A phenylalanine on a helix of the target, just past a proline-containing loop, offers its ring to several binder side chains at once. The target is FliE, a flagellar hook-basal body complex protein from a Deltaproteobacteria bacterium, and its partner is a 63-residue minibinder with two helices. All structures and binding effects described here are predicted by computation, and none is measured.

Target sequence: MKVQLDPKIFEPTSPLQPRRASAKDFSEVLKEAIKEVNRLQLEADKAMEDLALGKGDLHNTIIAVEKAEISFRLMMQIRNKLIRAYEEVMRMQL

Starting binder sequence: SPAETVEKMYDVASRLFSLMIKYIKGDSPESKKEIRKKIEEGNDEFDELLEQFKEEVDEVLNQ

Here is the predicted structure of the unmutated complex.
Amino acid sequence: MKVQLDPKIFEPTSPLQPRRASAKDFSEVLKEAIKEVNRLQLEADKAMEDLALGKGDLHNTIIAVEKAEISFRLMMQIRNKLIRAYEEVMRMQL
Amino acid sequence: SPAETVEKMYDVASRLFSLMIKYIKGDSPESKKEIRKKIEEGNDEFDELLEQFKEEVDEVLNQ
């Protein structure tokens, strides 16, 4: 699986971010979360490739894939919530 | 106010991402069960704030 998360999937082009310290903290934590999810995706891909080449361990590969899947689903859930919030902010600004 | 509600939503989202990082890395003194519970509570809090924000926006637009 070669899907990598791009920070732009969380920014549907709205400039509506808080101007205060909470906006800075959000951006930094979001970037770190994306890095960690992408790291897990790469580890799962590597484990699957090693297994296909006969060098891997099935048990460890299943664990790596499950971690990557859970982390990806959590990220998408939060992304979907943010998109819904963005849509409501746009209603107010029109 | 809608602006205060949005600010709270960003605070909850930041906390959710921080909890997710703790869950992934596993270097927190909290157990994975405790972290999952906090994530669920944060998800519920975010949903409540979003609903509150929708109501506040509707009030502004209906005036």
């Amino acid at each position: 699986m070669k899907v990598q998360l791009d920070p732009k999937i969380f920014e549907p082009t709205s400039p509506l971010q808080p101007r205060r310290a909470s906006a800075k903290d959000f951006s930094e934590v979001l970037k770190e979360a994306i890095k960690e999810v992408n790291r897990l995706q790469l580890e799962a891909d590597k484990a699957m490739e090693d297994l296909a080449l006969g060098k891997g361990d099935l048990h460890n590969t299943i664990i790596a894939v499950e971690k990557a899947e859970i982390s990806f689903r959590l990220m998408m859930q939060i992304r979907n919530k943010l998109i819904r919030a963005y849509e409501e902010v746009m209603r107010m600004q029109l | 106010s809608p602006a205060e509600t949005v600010e709270k939503m960003y605070d909850v989202a930041s906390r959710l991402f921080s909890l997710m990082i703790k869950y992934i890395k596993g270097d927190s003194p909290e157990s994975k069960k405790e972290i999952r519970k906090k994530i669920e509570e944060g998800n519920d809090e975010f949903d409540e704030l979003l609903e509150q924000f929708k109501e506040e926006v509707d009030e502004v637009l209906n005036q």

That phenylalanine is FliE Phe26. The binder's first helix lies across it and continues toward target Ala33, Leu40 and Leu74, while the second follows the target from Lys81 to Met92. Each mutant is made from the current lead and compared with it, beginning with the starting design.

## Isoleucine at position 10

Changing tyrosine 10 to isoleucine reduces predicted binding. The tyrosine, on the first helix, rests against target Pro18 and Phe26. The mutant cannot be placed reliably on FliE, so it is only an inference that a short, branched side chain fails to cover the same surface.

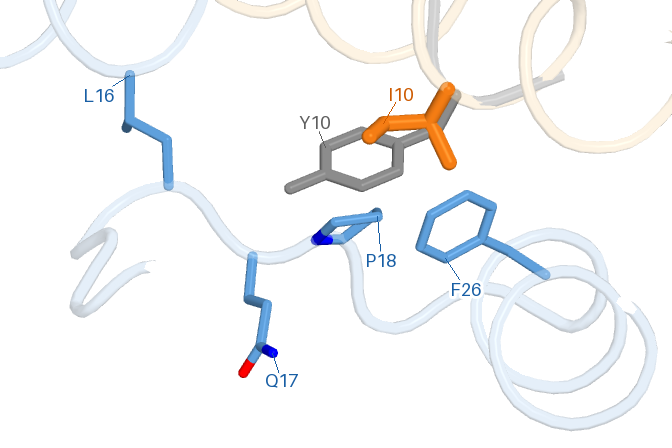
Tyrosine 10 to isoleucine, with the old side chain gray, the new one orange, and target Leu16, Gln17, Pro18 and Phe26 blue. The close-ups each come from a single predicted structure, whose polar contacts are dashed; the text counts only contacts that most of the models share.

## Leucine at 24 and valine at 39

Together, isoleucine 24 to leucine and isoleucine 39 to valine rank worse. Binder Ile24 fits against target Glu36, Leu40 and Ser71, whereas Ile39, on the second helix, only grazes target Leu74. The changes alter branching and size, but with no dependable model of the complex and neither change tested alone, the cause stays open.

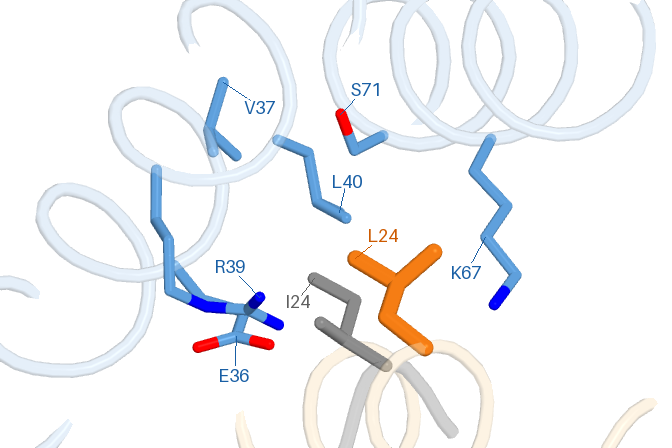
Isoleucine 24 to leucine, among target residues including Glu36, Leu40 and Ser71.

## Alanine at position 11

Aspartate 11 to alanine leaves predicted binding essentially unchanged and is not kept. The aspartate just brushes target Ser22 from the first helix, and alanine makes no lasting contact. The carboxylate seems to contribute little.

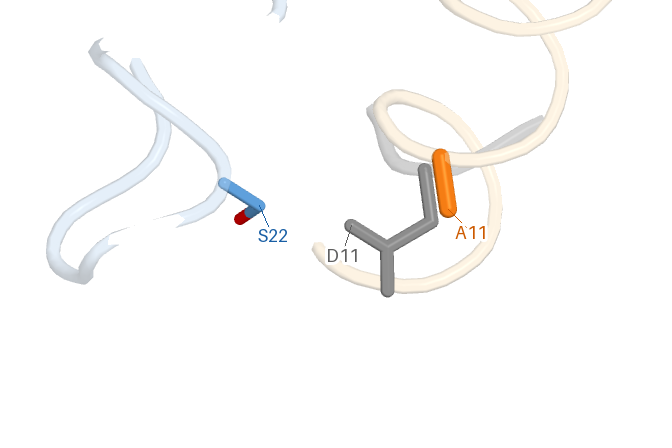
Aspartate 11 to alanine, beside target Ser22.

## Histidine at position 10

The mutant carrying tyrosine 10 to histidine ranks worse. Its position on FliE is uncertain, so I cannot say what replaces the packing against target Pro18 and Phe26. Histidine is aromatic, but its smaller, more polar ring may be a poor match for those nonpolar partners.

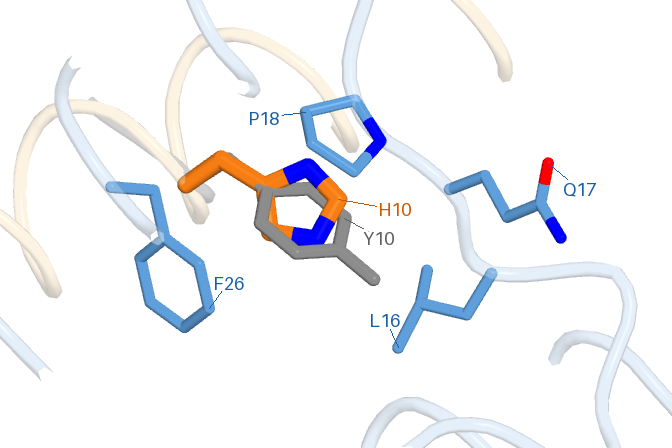
Tyrosine 10 to histidine, with target Leu16, Gln17, Pro18 and Phe26.

## Histidine at position 11

With aspartate 11 to histidine, the ranking is about the same, and the current lead stays. The glancing contact with target Ser22 goes, and histidine finds no steady partner. Binder Tyr23 picks up target Ile70 without evident benefit. Position 11 looks peripheral.

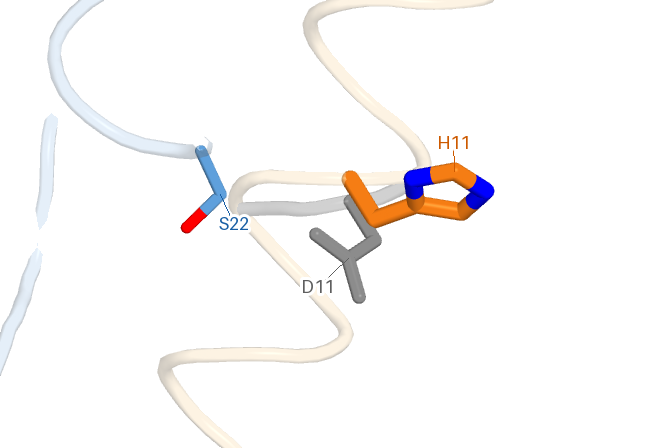
Aspartate 11 to histidine, near target Ser22.

## Histidine at position 58

Changing aspartate 58 to histidine reduces predicted binding. Late in the second helix, the aspartate forms a salt bridge with target Arg91. A mostly neutral histidine cannot supply that negative charge, which is a plausible explanation, although the mutant yields no trustworthy structure to check.

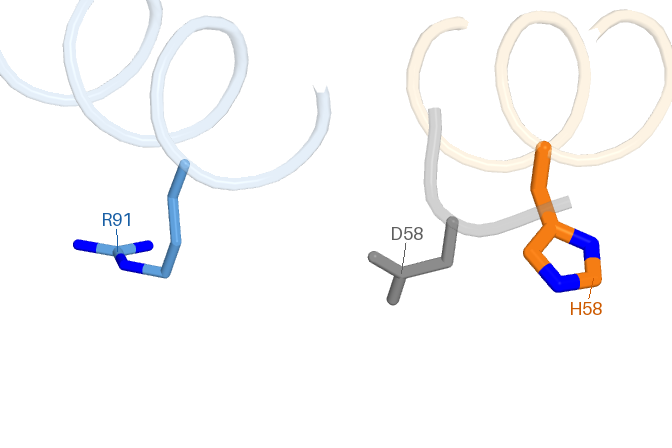
Aspartate 58 to histidine, with target Arg91.

## Isoleucine at position 17

Phenylalanine 17 to isoleucine ranks worse. From the first helix, the ring reaches into a hydrophobic pocket lined by target Phe10, Phe26, Val29, Leu30, Ala33, Met75 and Ile78. Isoleucine is probably too small to fill it, though the modelled complex is too uncertain to show this.

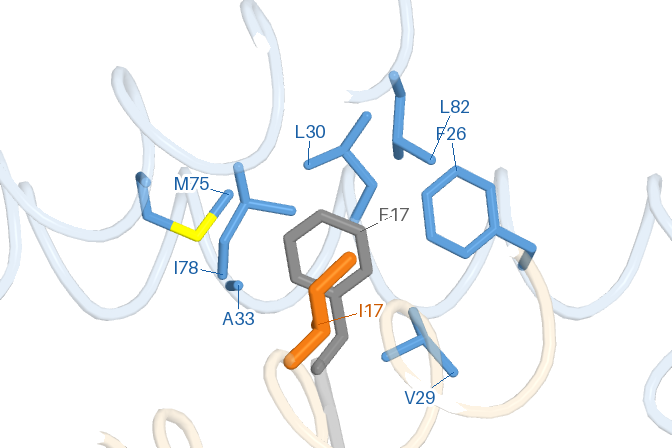
Phenylalanine 17 to isoleucine, surrounded by target residues including Phe26, Leu30, Met75 and Ile78.

## Leucine at position 53

Phenylalanine 53 to leucine greatly improves predicted binding, and this mutant becomes the current lead. On the second helix, the phenylalanine lies against target Glu88 and Val89, while leucine meets Ala85 and Glu88. A smaller hydrophobic side chain may let the helices settle together more comfortably, but that modest exchange of contacts does not explain the size of the gain.

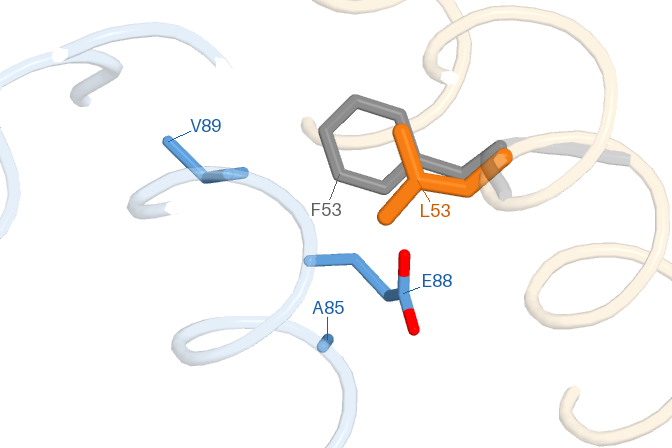
Phenylalanine 53 to leucine, opposite target Ala85, Glu88 and Val89.

## Phenylalanine at position 10

After tyrosine 10 to phenylalanine, predicted binding is about unchanged, so the tyrosine stays. Both rings contact target Pro18 and Phe26. Taken with the isoleucine and histidine mutants, this suggests that the site needs a large, mostly nonpolar ring and can do without the hydroxyl.

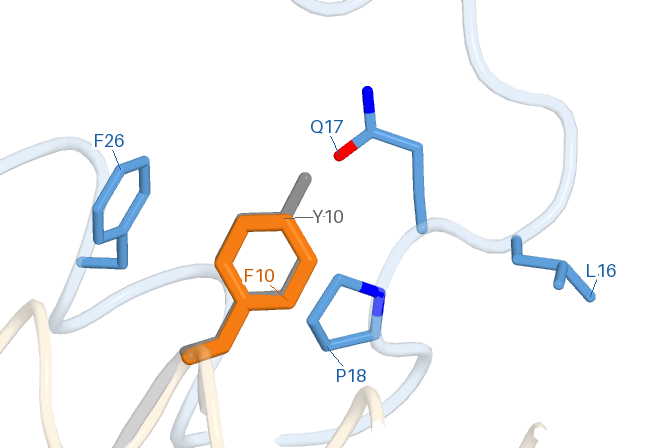
Tyrosine 10 to phenylalanine, alongside target Leu16, Gln17, Pro18 and Phe26.

## Glutamine at 7 and tryptophan at 61

Combining glutamate 7 to glutamine with leucine 61 to tryptophan ranks far worse. In the current lead, Glu7 skims target Arg19 and Ser22, and glutamine holds no stable contact. Near the binder's C terminus, tryptophan keeps the leucine's contact with target Arg91 and adds Leu94. Binder Tyr23 gains target Ile70, while binder Val60 loses target Met92. Either the lost charge or the added bulk could be responsible.

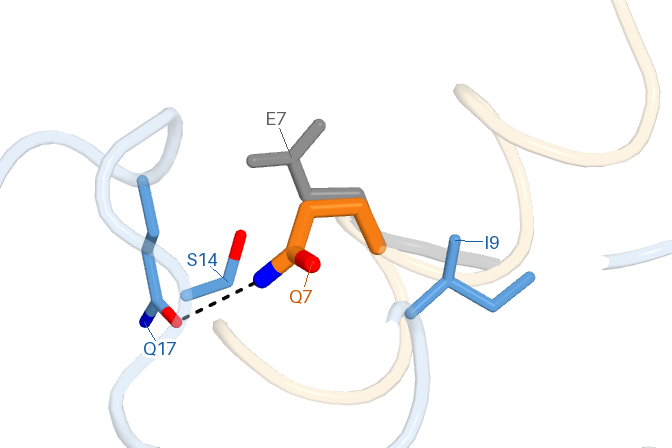
Glutamate 7 to glutamine, with the old binder laid onto the new pose and target Ile9, Ser14 and Gln17 drawn.

## Leucine at position 20

Methionine 20 to leucine improves predicted binding and is carried forward. This first-helix position keeps target Leu74 and Met75 and trades Ala33 for Ser71. Nearby, binder Tyr23 gains target Ile70, and binder Ile24 adds packing against target Val37 and a backbone hydrogen bond to Lys67. The hydrogen bond from binder Asp11 to target Ser22 is lost, as is binder Val60's contact with target Met92. The compact leucine may seat this end of the helix more snugly.

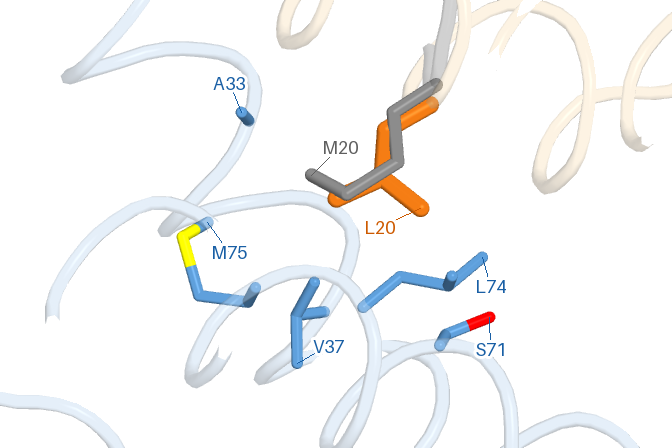
Methionine 20 to leucine, among target Ala33, Val37, Ser71, Leu74 and Met75.

## Glutamates at 23 and 57

The pair tyrosine 23 to glutamate and valine 57 to glutamate ranks worse. Position 23 gives up target Ile70 and scarcely reaches Ser71. Glu57 retains the valine's packing against target Arg91 and Met92 and forms a salt bridge with Arg91, but also sits close to the negative Glu88. Elsewhere, contacts appear at binder Val6 and Asp11 and disappear at Arg36 and Leu61. Lost packing, charge repulsion or both may outweigh the new bridge.

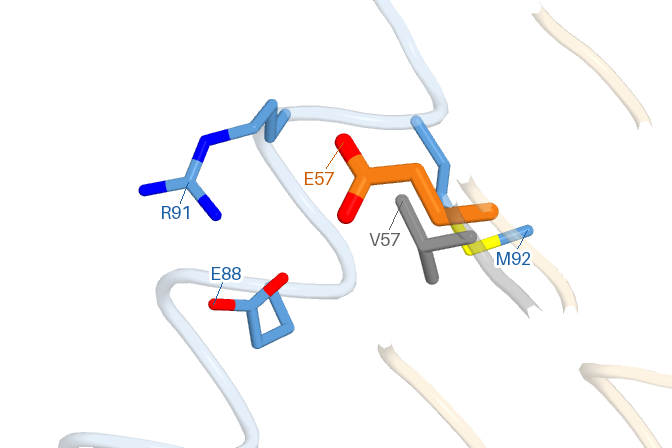
Valine 57 to glutamate, with target Glu88, Arg91 and Met92.

## Alanine at position 20

Leucine 20 to alanine sharply reduces predicted binding. Of target Ser71, Leu74 and Met75, alanine reaches only Leu74. Binder Ile24 also loses target Val37 and Lys67, and binder Arg36 loses target Ile70, although binder Val60 regains target Met92. A lone methyl group probably leaves a gap that either leucine or methionine can occupy, loosening the neighboring contacts.

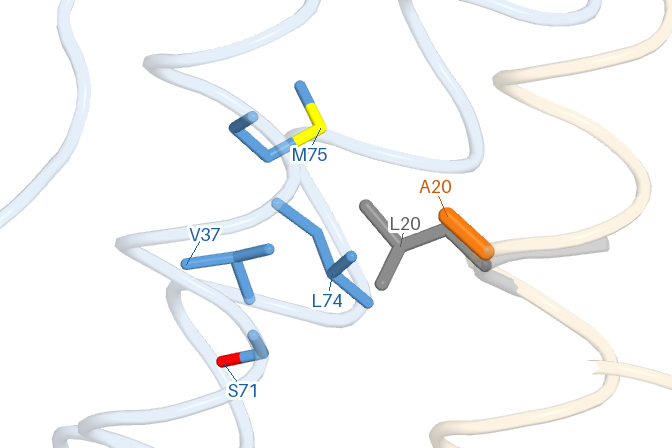
Leucine 20 to alanine, facing target Val37, Ser71, Leu74 and Met75.

## Isoleucine at position 17, revisited

Phenylalanine 17 to isoleucine, now in a binder carrying Leu20 and Leu53, again ranks worse. This time the contacts can be read: isoleucine holds target Phe26, Val29, Leu30 and Ile78 but loses Phe10, Ala33, Met75 and Leu82. That supports the idea that the pocket needs the ring's reach as well as its hydrophobicity.

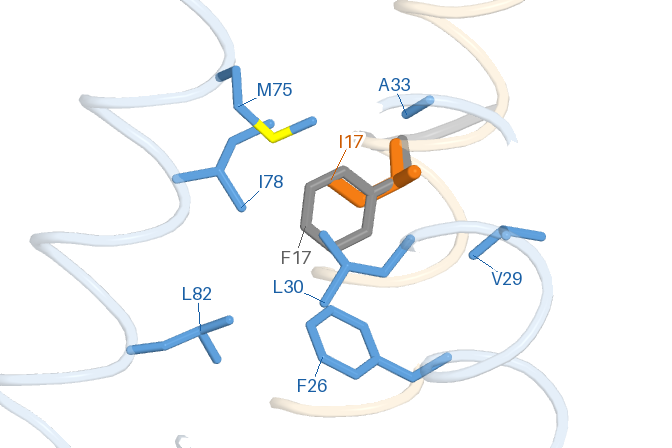
Phenylalanine 17 to isoleucine, with target Phe26, Val29, Leu30, Ala33, Met75, Ile78 and Leu82.

## Glutamine at position 16

Leucine 16 to glutamine leaves predicted binding much as it was and is not adopted. Both side chains lean on target Ile78 from the first helix, glutamine presumably through its methylene groups. Binder Val6, Ala13 and Asn43 gain contacts with target Leu16, Leu82 and Gln77, respectively, yet these bring no clear advantage.

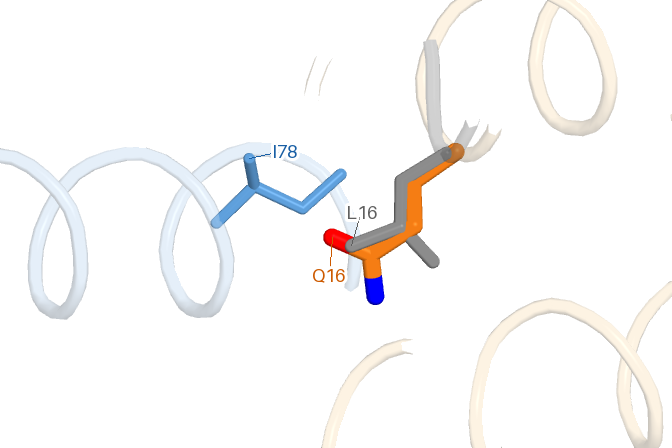
Leucine 16 to glutamine, next to target Ile78.

## Isoleucine at 13 and asparagine at 14

The mutant with alanine 13 to isoleucine and serine 14 to asparagine ranks far worse. Ile13 keeps the alanine's contact with target Phe26 and adds Ile78 and Leu82. Asn14 rests on target Phe26, where serine only brushes Asp25, Phe26 and Val29. Meanwhile, binder Phe46 loses target Leu82. I suspect crowding from the larger side chains, but their effects cannot be separated.

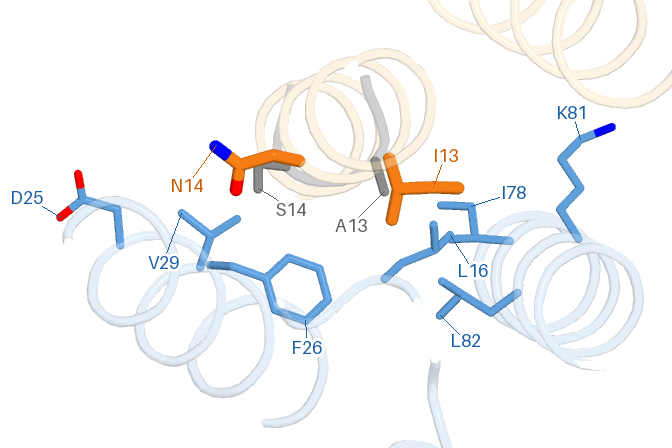
Alanine 13 to isoleucine and serine 14 to asparagine, near target residues including Phe26, Ile78 and Leu82.

## Serine at 26 and leucine at 36

With glycine 26 to serine and arginine 36 to leucine, predicted binding improves, and both changes join the current lead. In the binder's loop, glycine has no regular partner, whereas serine makes a backbone hydrogen bond to target Lys67, which binder Tyr23 now contacts too. On the second helix, arginine lies against target Ile70, while leucine only grazes Ile70 and Leu74. Serine may steady the loop, or removing a positive charge may favor the approach to target Lys67; neither change is tested alone.

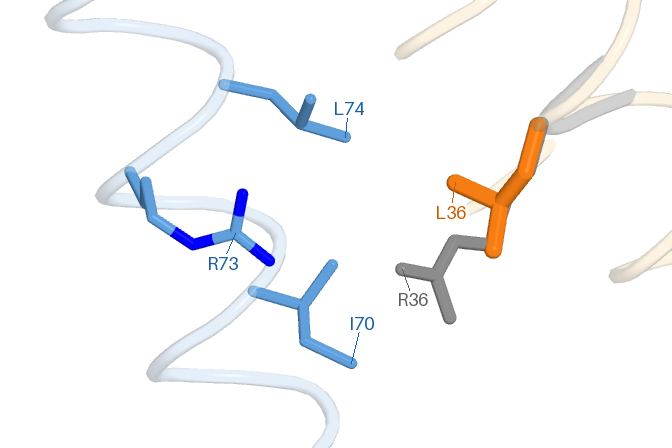
Arginine 36 to leucine, with target Ile70, Arg73 and Leu74.

## Valine at 18 and proline at 39

Serine 18 to valine plus isoleucine 39 to proline greatly reduces predicted binding. Valine turns a light touch on target Val29 into packing, but proline abandons the isoleucine's contact with target Leu74. New contacts elsewhere, including a salt bridge from binder Lys32 to target Glu66, do not compensate. Proline lacks the backbone amide hydrogen a helix relies on and may distort the second helix, though the pair does not isolate that effect.

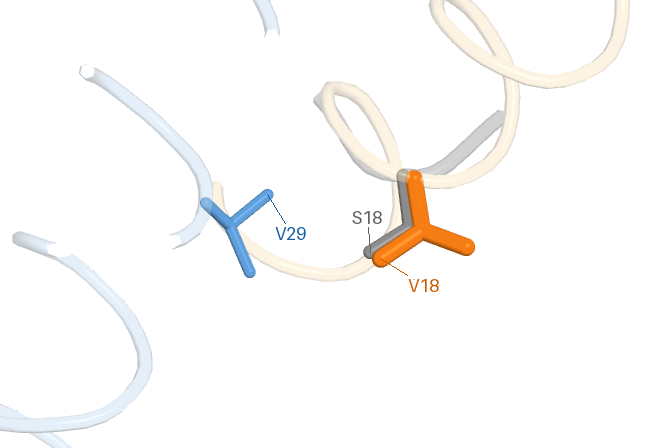
Serine 18 to valine, beside target Val29.

## What FliE wants from a binder

The best design overall carries phenylalanine 53 to leucine, methionine 20 to leucine, glycine 26 to serine and arginine 36 to leucine. It ranks far better than the start, and its interface is predicted with confidence.

Final binder sequence: SPAETVEKMYDVASRLFSLLIKYIKSDSPESKKEILKKIEEGNDEFDELLEQLKEEVDEVLNQ

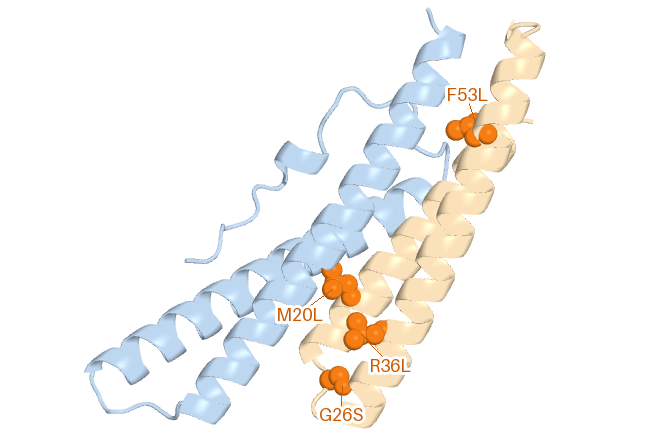
The whole final complex, with FliE pale blue, the binder pale orange and the side chains that differ from the start as orange spheres.

The predictions favor two large aromatic side chains on the binder's first helix: tyrosine or phenylalanine at 10, against target Pro18 and Phe26, and phenylalanine at 17, spanning the hydrophobic pocket. At 20, facing target Leu74 and Met75, leucine ranks above methionine and far above alanine. On the second helix, leucine at 53 is much preferred to phenylalanine, and Asp58 is worth keeping opposite target Arg91. Binder Ser26 and Leu36 are favored as a pair, while positions 11 and 16 tolerate the changes tried. Binder Phe46, Asp47 and Leu50 also line the modelled interface, along target Lys81 to Ala85, but remain untested.

The same predictions argue against smaller side chains at 10 and 17. Less certainly, because the changes come in pairs, they discourage extra bulk at 13 and 14, glutamates at 23 and 57, glutamine at 7 with tryptophan at 61, leucine at 24 with valine at 39, and proline within the second helix. Overall, they favor side chains sized to their site, since added contacts alone often fail to improve the ranking.